The target is the very short patch repair endonuclease from Eubacteriales, a member of an enzyme family that nicks DNA at T:G mismatches. The site of interest combines loops and helices, with several aromatic side chains lying among charged and polar ones.

Target sequence: MSDNMTREERSKQMALVKNKNTKPEVELKHLFWKLGYHYRYSNWSKLPGKPDLVFVKRKKVVFLHGCFWHRHPGCSNTRLPKSNVEFWEKKLSQNVFHDREVYKQLTQLGWEYLIIWECEMKKSNRTSLEKRIHLFMDGDKYDH

The starting design, a 63-residue minibinder: DEDEDEDLTEDEIGHRFMEIADEVPDPAEVRRRMLRVIRRNDIENPFILSALLEYERLVIAGQ

Backbone model:
């Protein structure tokens, strides 16, 4: 049931990518589609962490993480304010801990995962991002 | 234009939350403004929602 809705949703989201304020989630879905990788589910609640994209036949998932909310190491978007620092440190650390548990659970279930940060969706980073996506999605073809 | 908090990324919502929390002393007003931002952007990320609830609870319990 949700599969037909998901395919129709993908087509609609691709048509909407004309807006300059297109959400990174929509851009991510469009990018994977454009590169030839068609996910089966998005935000699938049956897997730990509700991965943004799920490729069932490949047993691979993709997360789009906000740099602030998931504390992207070395990223300028992770700066905390001068006030309420203890609150923000606690909440962001909890999210990082939760992420680590999600990745562990996915690996235990036999899934591979790729993390894409919001800052990587910028146009200046697109070539490097596409290289990472291809390596992740097609890296199995180059088994050692 | 500036009243339209649409098409924000999750990071932009986080920065907006920090701005509002620094600017607005009443945590109930912080909550009301952030709920509007969350609704306008179709945010389903439970960590963002829980951070808002915890912020209000912490301020009410501590003050």

The binder's first helix lies against target residues G66 to W69, P81, W88 and E118, while its third helix meets target W69, F87 and K91. Every swap is made in the binder, on the best design so far. All structures and binding effects here are computed rather than measured, and may be mistaken.

What is your best estimate: does T9F strengthen, weaken or preserve binding to the target?

Prediction: It weakens binding, by this estimate. Binder T9, in the loop before the first helix, rests against target P24 and E118 and hydrogen-bonds to E118. Phenylalanine cannot make that bond and may be too bulky here, though the mutant cannot be placed reliably enough to tell.

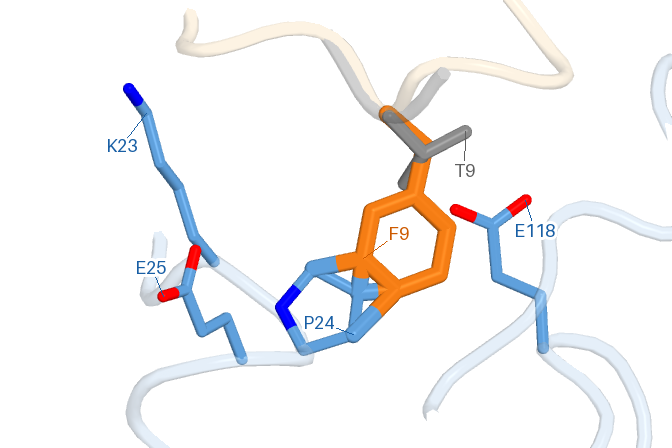
T9F beside target P24 and E118, with the old side chain gray, the new one orange and target residues blue. In every panel, a dashed line is a polar contact in that particular model; the description keeps to bonds found in a majority of the models.

Could D22K weaken the interaction with the target?

Prediction: Unlikely; binding is expected to stay similar. D22, in the binder's first helix, hydrogen-bonds to target S83, which lysine only grazes. That bond seems to matter little in this design. The swap is not kept.

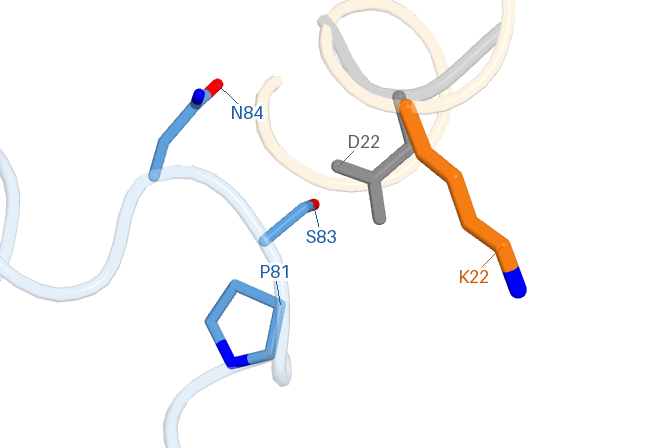
D22K near target P81, S83 and N84.

Is the binder worse after M18F, F47A and I48V than the best design so far?

Prediction: Yes, it is predicted to bind worse. Binder M18 lies against target F68, P81 and W88. On the third helix, F47 and I48 both touch target W69, and F47 also reaches K91, L92 and N95. The mutant has no dependable placement. Enlarging one hydrophobic side chain while trimming two may spoil the fit, but no single swap can be blamed.

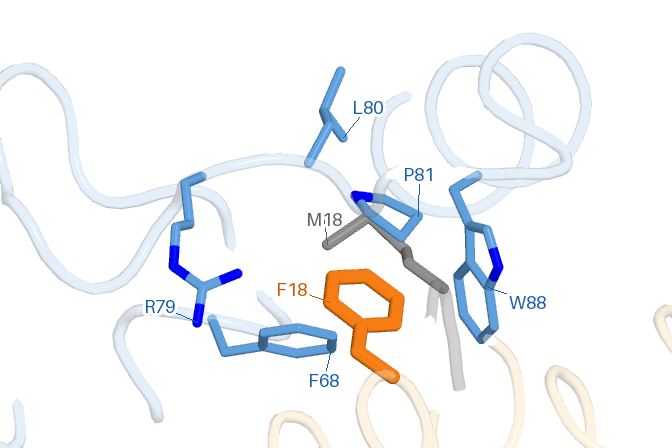
M18F among target F68, P81 and W88.

I need a binder at least as good as the best design so far. Does the D11S mutant clear that bar?

Prediction: Yes, it is expected to match it. Binder D11, early in the first helix, hydrogen-bonds to the backbone of target C67 and F68 but sits near the like-charged E118. Serine keeps those bonds, sheds the charge and adds a bond to E118. However, it packs less, and binder T9 loses its own bond to E118. The changes may cancel, and D11 stays.

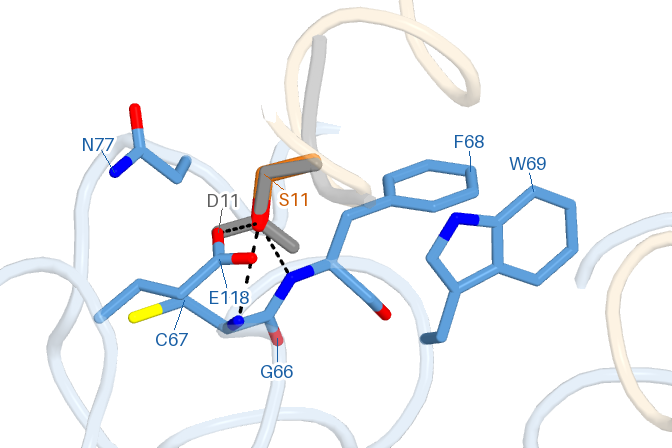
D11S beside target C67, F68 and E118.

True or false: the D42N mutant binds the target less tightly than the best design so far.

Prediction: False; computed binding is roughly equal. D42, in a binder loop, only brushes target K23, and asparagine makes no lasting contact. The position appears peripheral, and the swap is set aside.

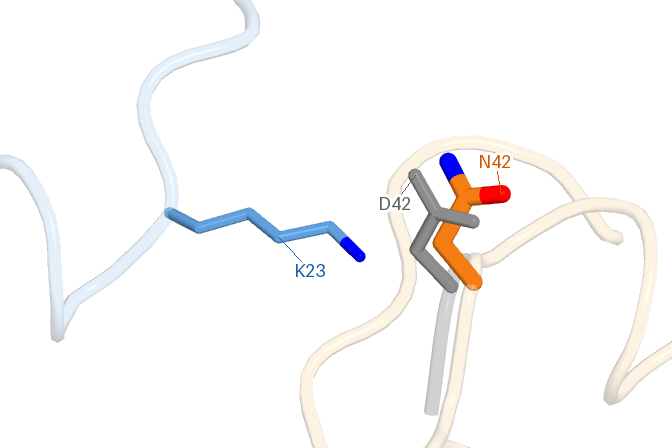
D42N near target K23.

Would you estimate that E10H, G14V and I48R together strengthen, weaken or preserve binding?

Prediction: They weaken it greatly, by this estimate. Binder E10 makes backbone hydrogen bonds with target W69 and E118, G14 lightly touches target F68 and W69, and I48 leans on W69. No convincing bound arrangement emerges for the mutant. A branched valine or a charged arginine could disturb this aromatic patch, but the three effects cannot be separated.

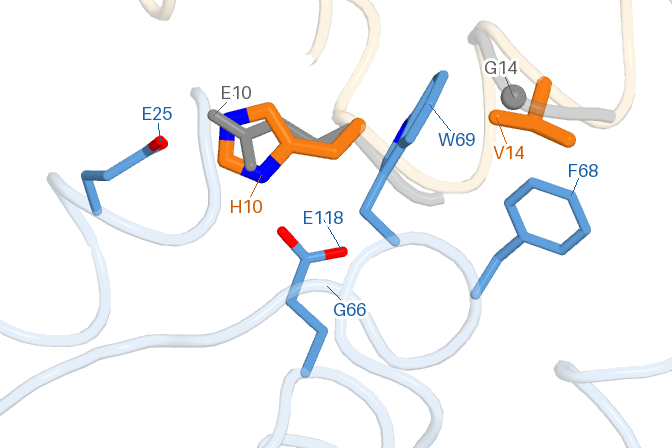
E10H and G14V with target E25, F68, W69 and E118.

Could I48V alone weaken the interaction?

Prediction: Unlikely; modelled binding stays similar. Valine is one carbon shorter than isoleucine yet still rests on target W69. This suggests that the earlier loss with M18F, F47A and I48V owes more to the other two swaps. The starting design remains in place.

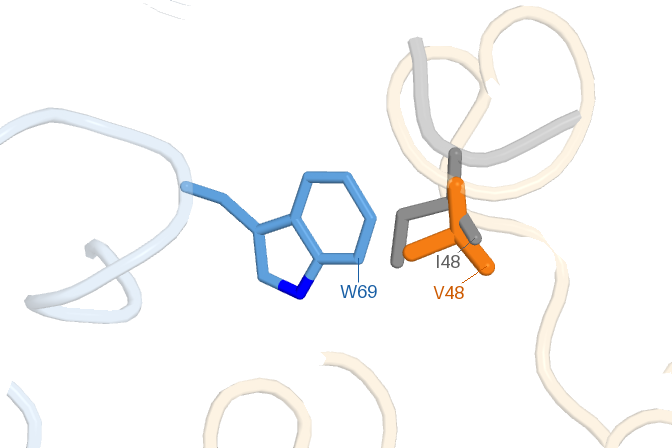
I48V beside target W69.

Does E10D leave a worse binder than the best design so far?

Prediction: No, it is predicted to bind better. Binder E10, at the start of the first helix, holds its negative charge near target E25 and E118. The shorter aspartate keeps the backbone hydrogen bond with target W69, loses the one with E118, and in this model stands clear of both acids. Reduced repulsion is a plausible reason for the gain. E10D is carried forward.

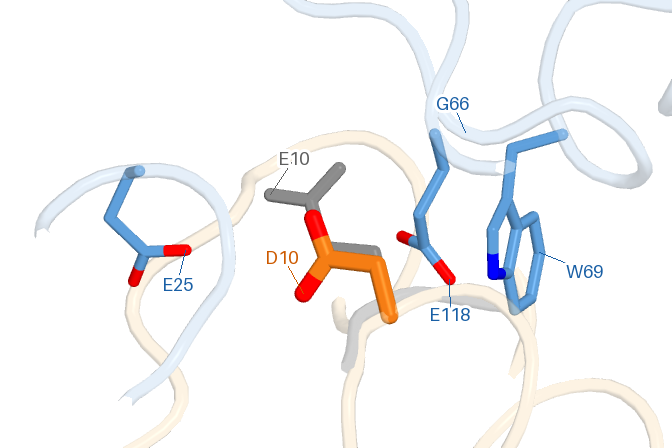
E10D with target E25, W69 and E118.

I need to at least equal the best design so far. Does the mutant with D10E, A21G and D22I manage that?

Prediction: No, it is expected to fall far short. D10E undoes the previous gain. Binder A21 only skims target S83, but glycine may loosen the first helix, and isoleucine cannot supply the hydrogen bonds that D22 makes to target K82 and S83. With no trustworthy placement for the mutant, each swap's share is unclear.

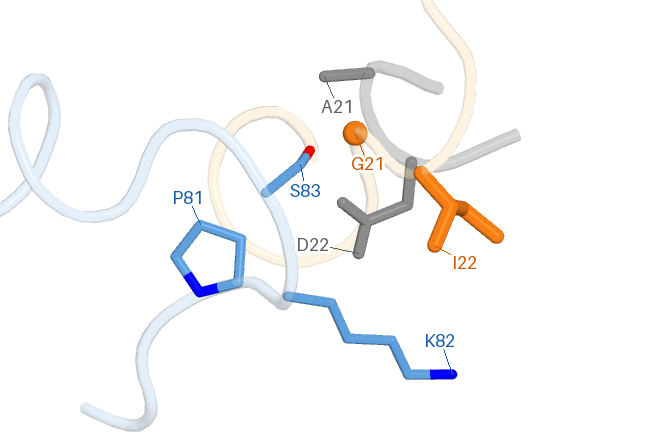
D22I and A21G near target P81, K82 and S83, with the mutant laid onto the earlier design's pose.

True or false: the D11Q mutant binds less tightly than the best design so far.

Prediction: True; computed binding is far weaker. Binder D11 fits against target G66, C67, F68 and E118, bonding to the loop's backbone, whereas the mutant finds no reliable position. Since serine is tolerated here, losing the charge is probably not the cause. Glutamine may simply be too long.

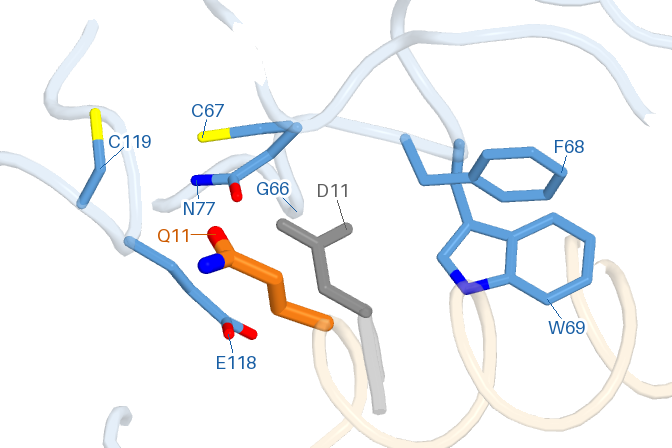
D11Q beside target G66, C67, F68 and E118.

What is your best estimate for G14A, I43V and L58E: do they strengthen, weaken or preserve binding?

Prediction: They strengthen it, by this estimate. Binder A14 settles against target F68 and W69, which glycine hardly reaches. On the third helix, E58 keeps leucine's contact with target F87 and adds a salt bridge to K90. Binder loop position 43 gives up a faint contact with target K23. Elsewhere, binder V59 gains target N84 and F87, while M18 loses target W88. The added methyl group and the charge pair are both plausible contributors, though neither is tested alone. All three swaps are carried forward.

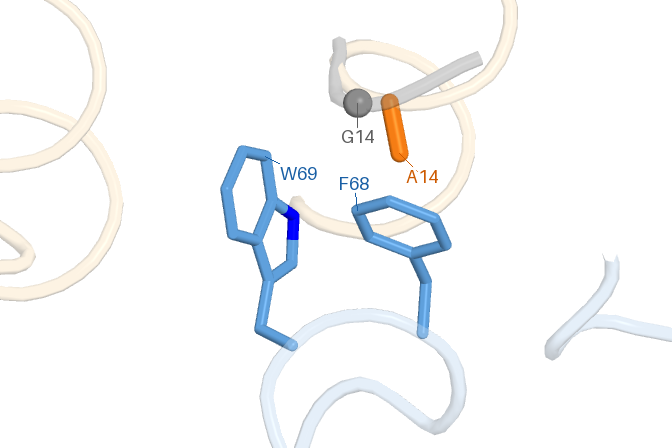
G14A beside target F68 and W69.

Could F17Y weaken the interaction with the target?

Prediction: Unlikely; it is expected to strengthen it. In the best design so far, F17 on the first helix touches target W69. Tyrosine instead lies against target P81 and W88 and hydrogen-bonds to W88, while binder D22 gains a salt bridge to target K82. The hydroxyl probably helps anchor the ring. F17Y is carried forward.

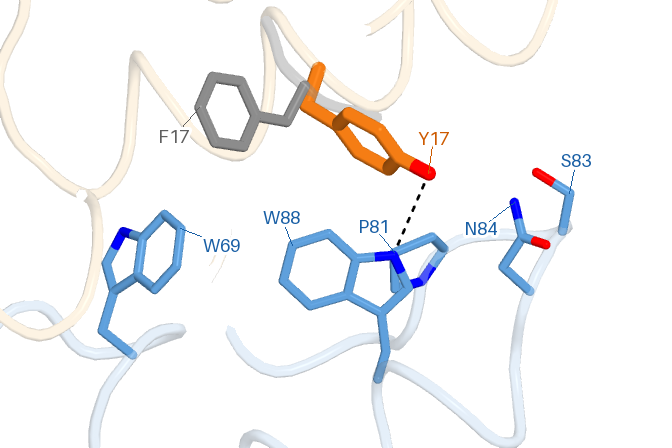
F17Y among target W69, P81 and W88.

Is the binder worse after A14W than the best design so far?

Prediction: Yes, it is predicted to bind much worse. Tryptophan keeps alanine's contacts with target F68 and W69 and extends to P81 and W88. But binder Y17 loses target P81, and binder M18 loses both F68 and P81. The large ring seems to displace its neighbours, so touching more of the target need not improve the interface.

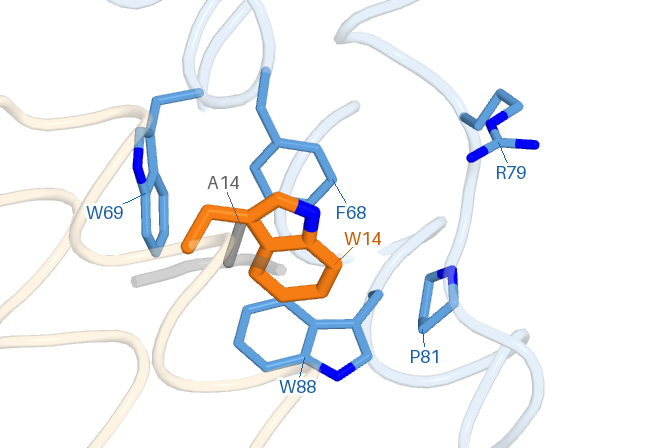
A14W among target F68, W69, P81 and W88.

I need a binder no worse than the best design so far. Does the mutant with A14M, M18F and V59I clear that bar?

Prediction: No, its modelled binding falls far short. Binder M14 and F18 each keep the old contacts and add target W88, while I59 touches target N84 and F87 just as valine does. Meanwhile, binder Y17 loses its hydrogen bond to target W88, and D22 its salt bridge to target K82. Crowding along the first helix is a likely explanation, though no one swap is isolated.

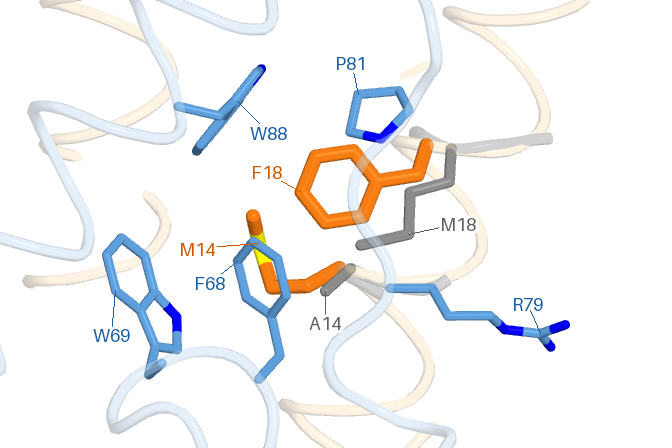
M18F and A14M with target F68, W69, P81 and W88, with the old binder laid onto the new pose.

True or false: the mutant with D10R, A14V and Y55G binds less tightly than the best design so far.

Prediction: True; it is computed to bind far less tightly. Before the swaps, binder D10 has a backbone hydrogen bond with target W69, A14 fits against target F68 and W69, and Y55 rests on target F87. The mutant cannot be positioned with confidence. Arginine might seem suited to the target's nearby acids, but its effect cannot be separated from possible crowding by valine or the loss of a ring from the third helix.

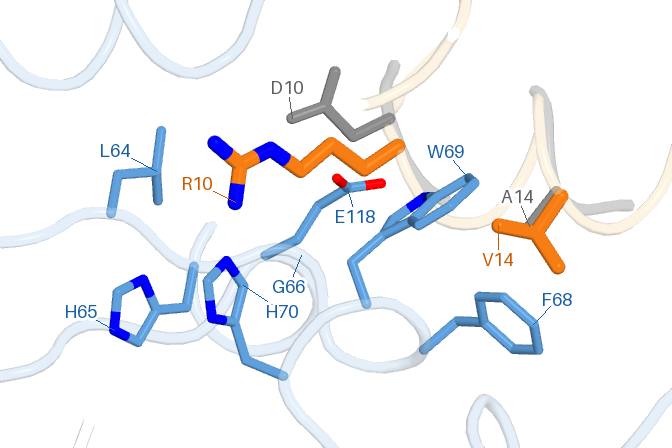
D10R and A14V near target F68, W69 and E118, with the mutant laid onto the earlier design's pose.

By your best estimate, do Y17F, M18F and E58L strengthen, weaken or preserve binding?

Prediction: They weaken it greatly, by this estimate. Binder F17 still touches target W88 but lacks the hydrogen bond and the contact with P81. Binder L58 keeps target F87 but cannot pair with K90, and F18 adds target W88 to methionine's contacts. Binder D22 also loses its salt bridge, and V59 its packing. The added hydrophobic contact apparently fails to repay these combined losses.

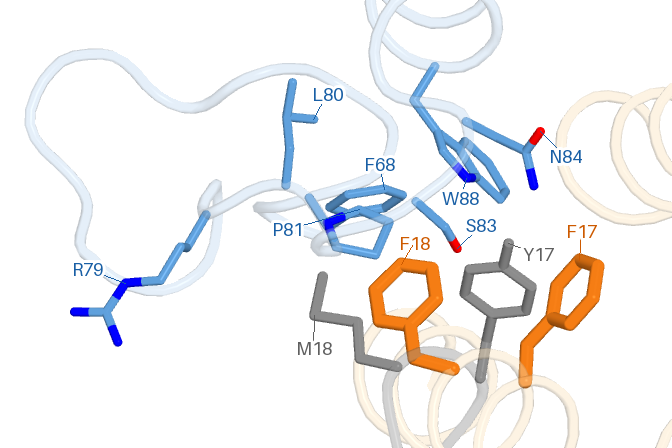
M18F and Y17F among target F68, P81 and W88.

Could Y17F, E54Q and Y55F weaken the interaction?

Prediction: Yes, they are expected to weaken it. Binder F17 shifts from target P81 and W88 to W69, giving up the hydrogen bond. On the third helix, Q54 replaces a salt bridge to target K91 with hydrogen bonds to K91 and Q94, while F55 keeps target F87 and adds N84. Reversing the helpful F17Y probably contributes, but the other swaps may matter too.

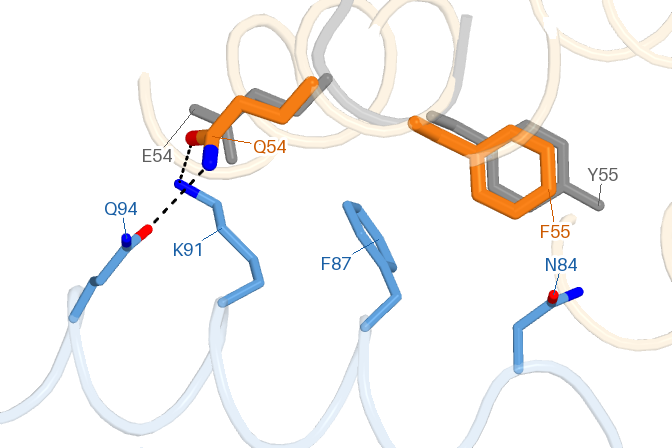
E54Q and Y55F with target N84, F87, K91 and Q94.

The best design overall carries E10D, G14A, F17Y, I43V and L58E. It is predicted to bind far better than the starting design, and its interface is modelled with confidence.

Final sequence: DEDEDEDLTDDEIAHRYMEIADEVPDPAEVRRRMLRVIRRNDVENPFILSALLEYEREVIAGQ

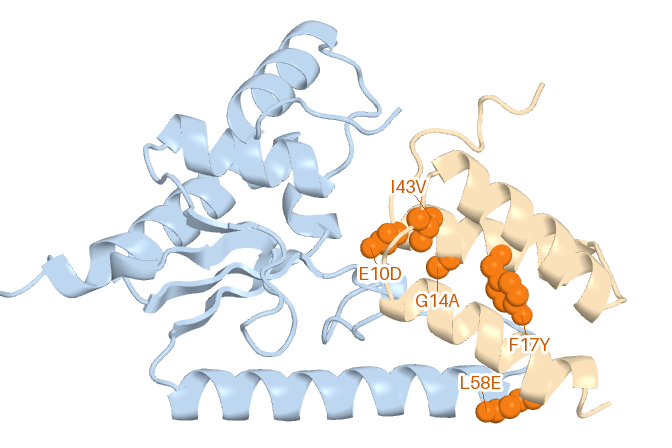
The whole final complex, with the target pale blue, the binder pale orange and side chains that differ from the start as orange spheres.

The predictions favor a binder that covers target F68, W69, P81, F87 and W88 with closely fitted side chains and places polar partners around them. At the start of the binder's first helix, they favor short polar residues: threonine at 9 for target E118, aspartate rather than glutamate at 10, and aspartate or serine at 11 for the backbone of target C67 and F68. Further along, the preferred set is a small alanine at 14, a tyrosine at 17 that hydrogen-bonds to target W88, and a flexible methionine at 18.

On the third helix, the favored design keeps hydrophobic contact through F47, Y55 and V59, with isoleucine or valine acceptable at 48. Its glutamates at 54 and 58 lie against target F87 while pairing with target K91 and K90. Binder positions 22 and 42 look more forgiving, at least for lysine and asparagine respectively in the starting design.

The predictions argue most directly against phenylalanine at 9, glutamine at 11 and tryptophan at 14. Valine or methionine at 14, phenylalanine at 18, and removal of the rings at 47 or 55 also look best avoided, although each appears only alongside other swaps.